The target is the metal-binding protein SmbP from Nitrospirota.

Target sequence: MRSYTLYILGISFSALLMAEGTQAGPLESTDHPHEESVSAVHEAEHEVDHAWEVYHRAALGGTVASPKLQAKIEEHLHQARTLITQAQEAADQGDTDQVERLVKQVRTHTIHAIEGSKESKQ

Starting nanobody: QVQLVESGGGLVQAGDSLRLSCAASGRDFDEPRDGWFRQAPGKERERVASIDISKGSTDYADSVKGRFTISRDNAKRTLYLQMNTLKPEDTAVYYCAAATKHQPLYWGQGTQVTVSS

The two are predicted to dock like this:
Amino acid sequence: MRSYTLYILGISFSALLMAEGTQAGPLESTDHPHEESVSAVHEAEHEVDHAWEVYHRAALGGTVASPKLQAKIEEHLHQARTLITQAQEAADQGDTDQVERLVKQVRTHTIHAIEGSKESKQ
Amino acid sequence: QVQLVESGGGLVQAGDSLRLSCAASGRDFDEPRDGWFRQAPGKERERVASIDISKGSTDYADSVKGRFTISRDNAKRTLYLQMNTLKPEDTAVYYCAAATKHQPLYWGQGTQVTVSS
Repeated sequence: MRSYTLYILGISFSALLMAEGTQAGPLESTDHPHEESVSAVHEAEHEVDHAWEVYHRAALGGTVASPKLQAKIEEHLHQARTLITQAQEAADQGDTDQVERLVKQVRTHTIHAIEGSKESKQ
Repeated sequence: QVQLVESGGGLVQAGDSLRLSCAASGRDFDEPRDGWFRQAPGKERERVASIDISKGSTDYADSVKGRFTISRDNAKRTLYLQMNTLKPEDTAVYYCAAATKHQPLYWGQGTQVTVSS
């Protein structure tokens, strides 16, 4: 087998990277990190939508009565929306590390909004 | 932009009835949740009544149950609060509020209701 590799003319030496490579060619490789990034942004969007729903139900249900608390929760949700827009742009550019960082920040804001929506009136 | 305008407030006597209206205008109004809030002098704003058209449900503060009725006319884009058997304790500025998907609550300017003995 190894002598077969040397037998191939220099022409196909790039193809002989297969001897070391289980690596797919560039055209055949799917961008799994890109697909994961798009999926992560979509999940974060759903979480933001859910956090808005939780907040609206709490505010109109009278369990979140303080105007200060309502404003604080709304600011978290506004920030989360801004970060989603940035994460979508990063995903479109293939910047998977930035997507991961932005989605984590989105989650921080949605957690604060959901937890704030469970607080009773002061 | 969504705009909410309350009307129908005024000075009335205890035991009287009053109907508040909240006219909504702006972009697509398919949102199912609205409410009425009030703020009495020296107190924090409190929720009075809420409606969820998609669930066909209403909810009320204990202090107004059986006396107040929330309703909504989708064709007119108008929210109502029918207030019966008014008490001096109902004296407040009344605000309508609307939830719009993924946005802060929208608020009207408020309408004064004053109930005298």

All structures and effects on binding described here are computed, not measured.

What happens when the binder takes D28T, K55D and Q103W? The variant is predicted to destabilize the complex greatly. D55 removes a positive charge near target R57, W103 keeps the backbone hydrogen bond to target H56 while reaching target R81, and position 28 has no steady contact either way. The pose shifts, but these reasonable-looking contacts don't explain the loss.

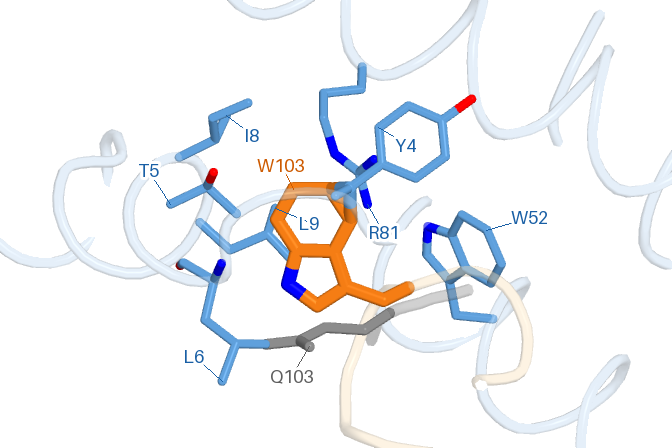
Q103W near target W52 and R81, with the old binder overlaid on the new pose, the old side chain gray, the new one orange and target residues blue. These views use one predicted model apiece and draw its polar contacts as dashes; the discussion ignores those that don't recur across predictions.

How do R33K and G35F fare in CDR1? The prediction is a much less stable complex. Binder R33 originally forms a salt bridge with target E53, and G35 grazes target L60. The variant cannot be placed reliably, so its contacts are unknown, but a phenyl ring may not fit where glycine sits.

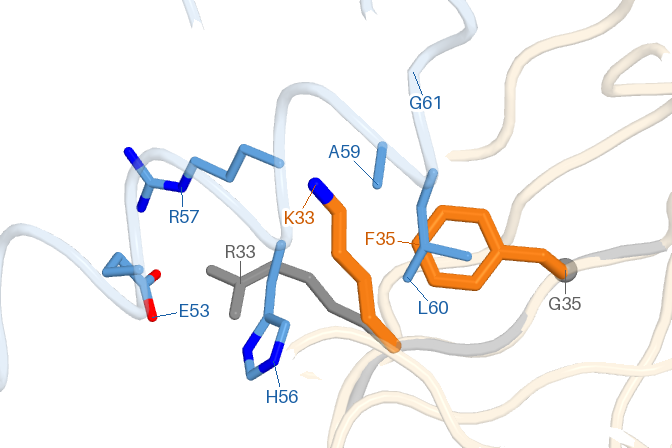
R33K and G35F, overlaid on the earlier pose, near target E53, R57 and L60.

What about D34N, T100N and P104K? These are predicted to be strongly destabilizing. Binder D34 and T100 only brush the target, whereas P104 rests against target W52 and E74. No dependable pose emerges. A long, charged lysine may suit the proline's spot poorly, though any of the three could be responsible.

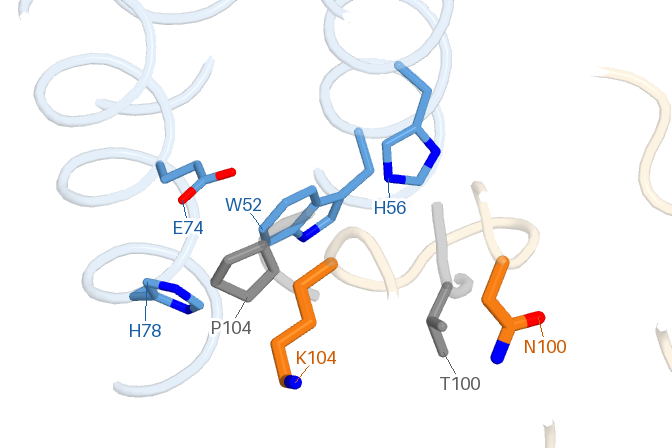
P104K and T100N beside target W52, H56, E74 and H78.

Does pairing D34V with H102W help? No, it is predicted to destabilize the complex. Binder H102 contacts target D49 and W52; tryptophan keeps both and adds target E45, V48 and R81. V34 stays marginal, while binder S50 loses its packing against target L60. A wider footprint does not guarantee a better design.

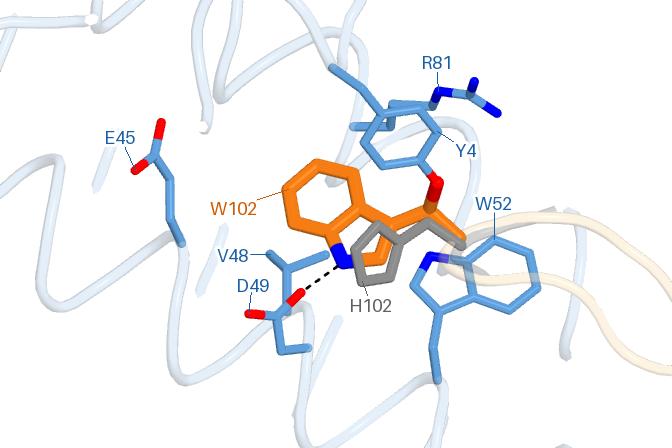
H102W among target E45, V48, D49, W52 and R81.

And R33K alongside K55Y? The modelled complex becomes less stable. Binder K33 retains arginine's salt bridge to target E53 and its contact with target L60. Y55 removes a like charge near target R57 but finds no steady partner. The contacts offer no clear reason for the decline.

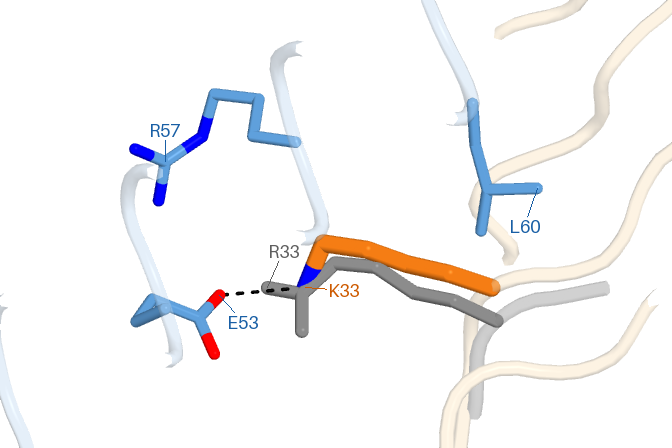
R33K next to target E53, R57 and L60.

What do R33I, D34Y and D59G do together? They are predicted to destabilize the complex. Binder I33 lies against target R57 and L60 but cannot form the salt bridge to target E53, while Y34 and G59 offer little contact. Binder D52 gains a salt bridge to target R57, and binder S50 loses its hold on target L60. The lost interactions may outweigh the new ones.

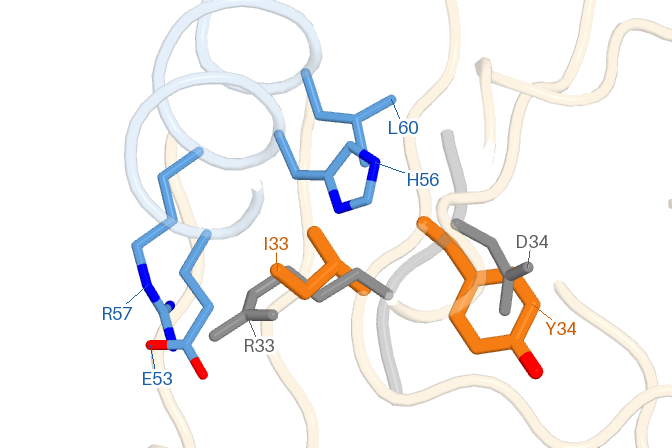
R33I and D34Y near target E53, H56, R57 and L60.

How does the binder respond to G35H and S50V? Predicted stability falls sharply, leaving no trustworthy pose. Binder S50 originally hydrogen-bonds to the backbone of target L60, and valine has no hydroxyl to offer. Histidine in place of G35 may also crowd that same leucine.

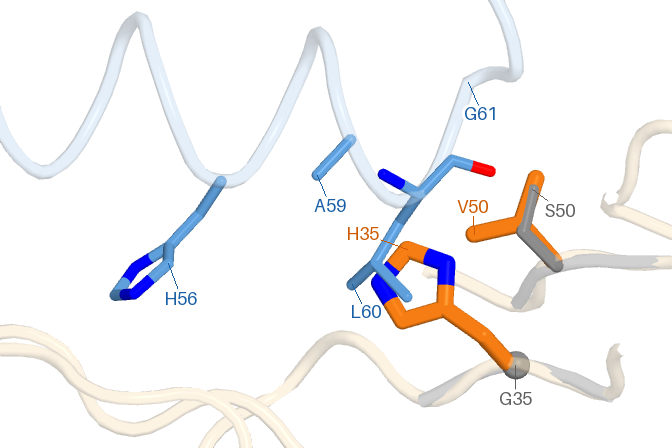
S50V and G35H, overlaid on the earlier pose, around target A59, L60 and G61.

What comes of combining R33K with A99H? A large destabilization is predicted. Binder A99 sits against target H56, and the variant's own contacts are uncertain. Since K33 preserves arginine's contacts in an earlier variant, extra bulk at 99 is a plausible cause.

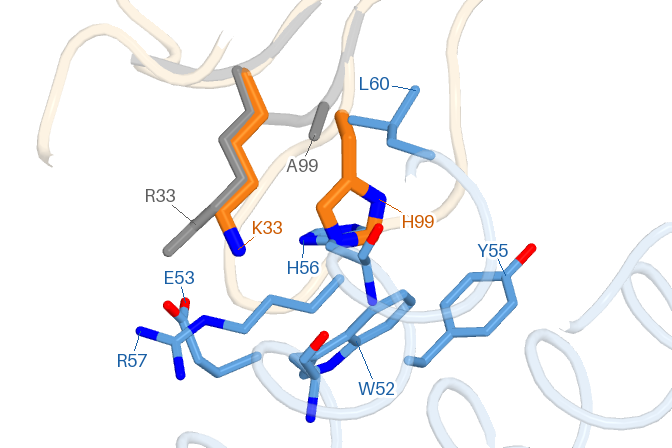
R33K and A99H, overlaid on the earlier pose, near target E53, H56 and L60.

Are K55S and A99L any different? This pair is also predicted to destabilize the complex severely. Serine removes the charge near target R57, but the binder again lacks a convincing placement. Leucine, like histidine, may be too large for alanine's space against target H56.

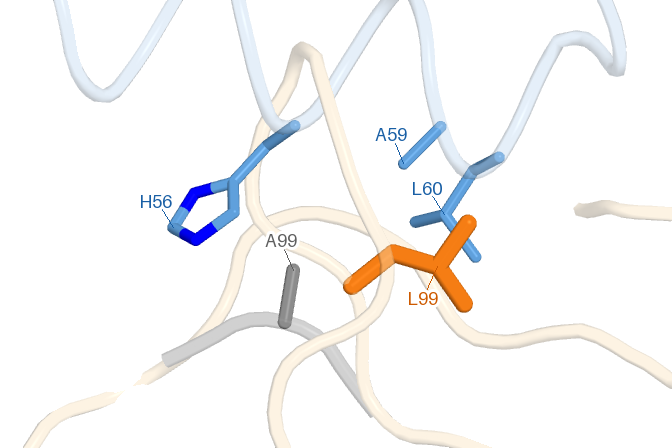
A99L, overlaid on the earlier pose, beside target H56, A59 and L60.

Where do D59Y and Q103H lead? They lead to a far less stable complex in the prediction. Binder D59 only skims target G61, and Q103 bonds to target H56 through its backbone, which histidine could also do. With no reliable new pose, the cause stays unclear.

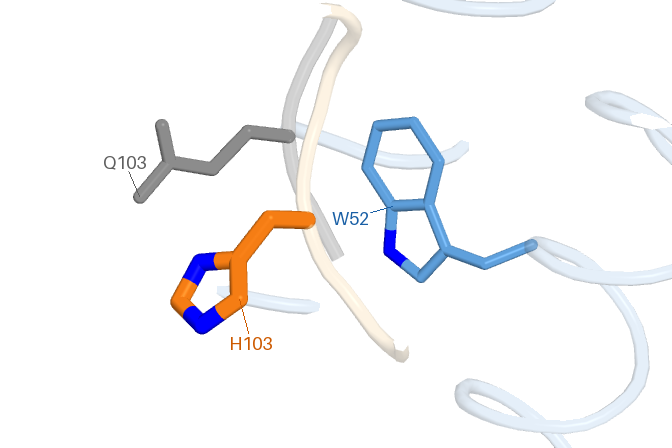
Q103H with target W52.

What if I53L, H102G and Q103W come together? The variant is predicted to stabilize the complex. Binder G102 gives up histidine's hydrogen bond to target D49 and makes backbone hydrogen bonds to target W52 and R81. W103 keeps the backbone bond to target H56 and lies against target R81, a common pairing of aromatic ring and arginine. L53 has no steady contact.

Because Q103W also appears in a losing variant, its value may depend on context, perhaps on a flexible glycine next door. This becomes the best design so far, and all three mutations carry forward.

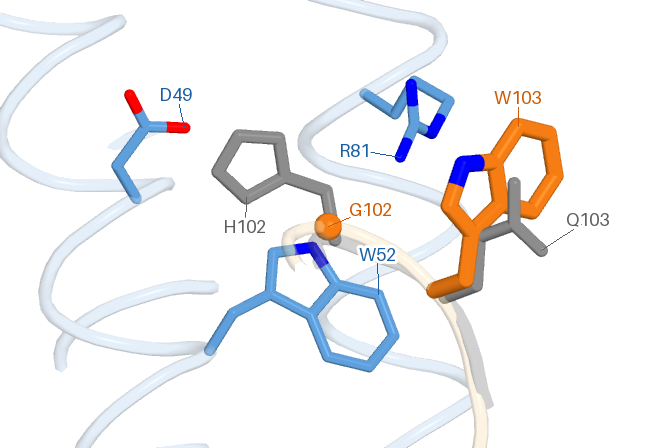
H102G and Q103W near target D49, W52 and R81.

On this new background, what do A99I and L105K do? They are predicted to destabilize the complex greatly, and the pose becomes uncertain. Binder L105 had touched target L60 and made a backbone bond to target E74. Lysine brings charge to that nonpolar leucine contact, while isoleucine at 99 may crowd target H56.

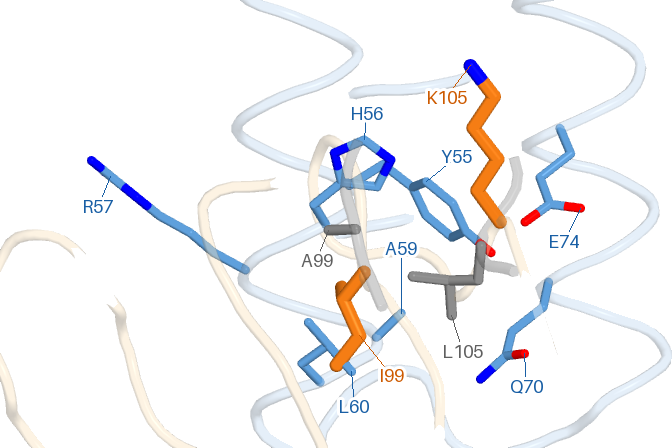
L105K and A99I, overlaid on the earlier pose, near target H56, L60 and E74.

How about D59N, P104R and L105R? Computed stability drops steeply. Binder D59 is peripheral, but P104 and L105 both meet target E74. Arginines might seem natural partners for that acid, yet no credible pose results. They may sacrifice the compact, nonpolar fit against target W52 and L60.

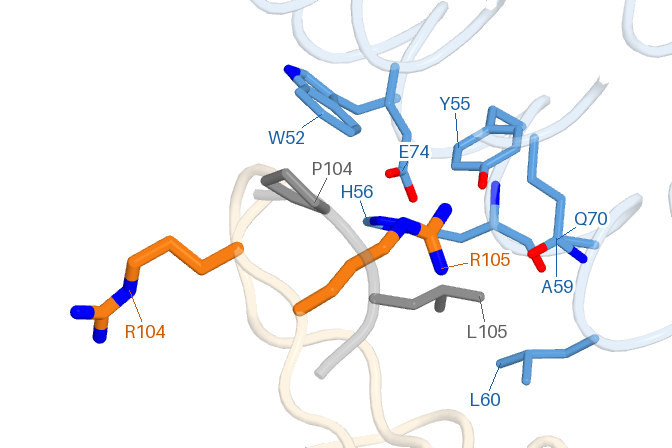
L105R and P104R, overlaid on the earlier pose, near target W52, L60 and E74.

What is the effect of R33V, D59T and W103Y? The trio is predicted to destabilize the complex. Binder V33 touches target L60 but gives up the salt bridge to target E53. Y103 keeps its backbone bond but loses target R81, and T59 remains marginal. Binder G102 also loses its bond to target W52, and a new one from binder E31 to target H56 apparently doesn't compensate.

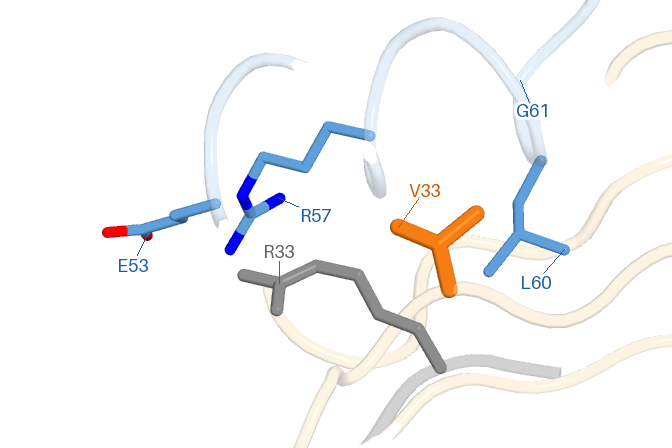
R33V beside target E53, R57, L60 and G61.

Do R33S and G35D change the picture? They are predicted to be heavily destabilizing, with no well-defined pose. Serine cannot replace binder R33's salt bridge to target E53, and aspartate at 35 would probably put a charge beside the nonpolar target L60.

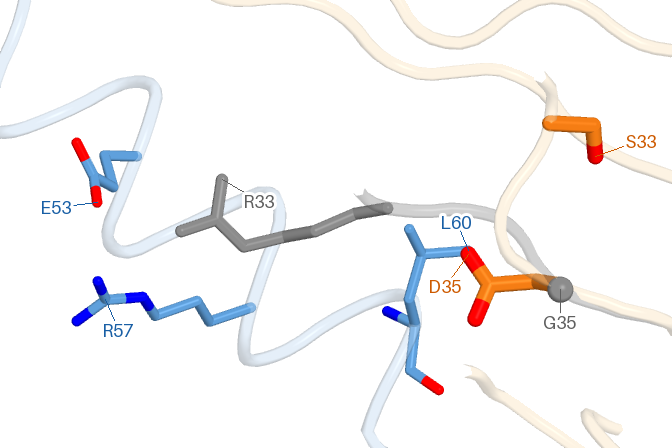
R33S and G35D, overlaid on the earlier pose, near target E53, R57 and L60.

What follows from D34M and P104S? The pair is predicted to stabilize the complex. Where binder P104 rested against target W52 and E74, serine hydrogen-bonds to target E74 and H78. Binder W103 now also leans on target H78, although G102 loses its bond to target R81. M34, like the aspartate before it, hardly reaches target L60. Serine's small, polar side chain is therefore the likelier contributor, though no variant isolates it. Both mutations are kept.

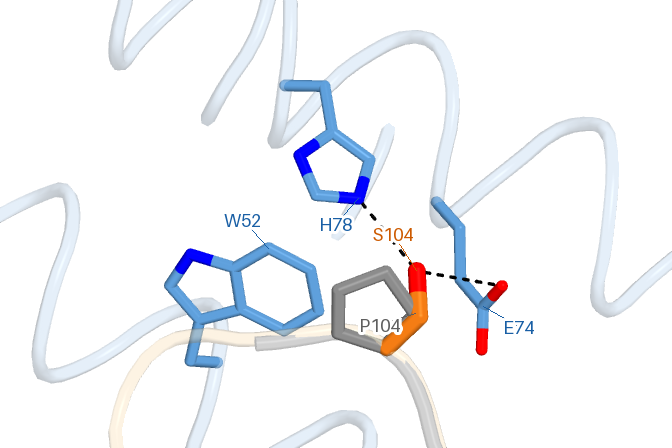
P104S with target W52, E74 and H78.

The best design overall carries D34M, I53L, H102G, Q103W and P104S, and is predicted to form a much more stable complex than the starting nanobody.

Final sequence: QVQLVESGGGLVQAGDSLRLSCAASGRDFDEPRMGWFRQAPGKERERVASIDLSKGSTDYADSVKGRFTISRDNAKRTLYLQMNTLKPEDTAVYYCAAATKGWSLYWGQGTQVTVSS

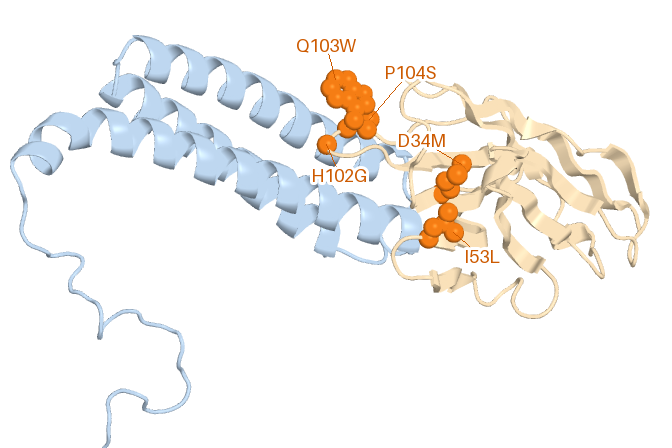
The whole final complex, with the target pale blue, the binder pale orange and side chains that differ from the start as orange spheres.

So what does SmbP want from a binder? In CDR3, the predictions favor glycine at 102 for a backbone bond to target W52, tryptophan at 103 against target H78 and R81, and a small hydroxyl side chain at 104 for target E74 and H78. The backbones of binder 103 and 105 add bonds to target H56 and E74.

They also favor keeping binder R33 paired with target E53, and binder F37 and S50 around target L60. Binder R45 meets target P67 and Q70, and binder R47 meets target G61 and G62, though these arginines and F37 are never varied.

The predictions disfavor enlarging binder G35 or A99, placing long positive side chains at 104 or 105, and replacing R33, even with lysine. Every variant combines mutations, so these preferences are inferred from patterns across the designs.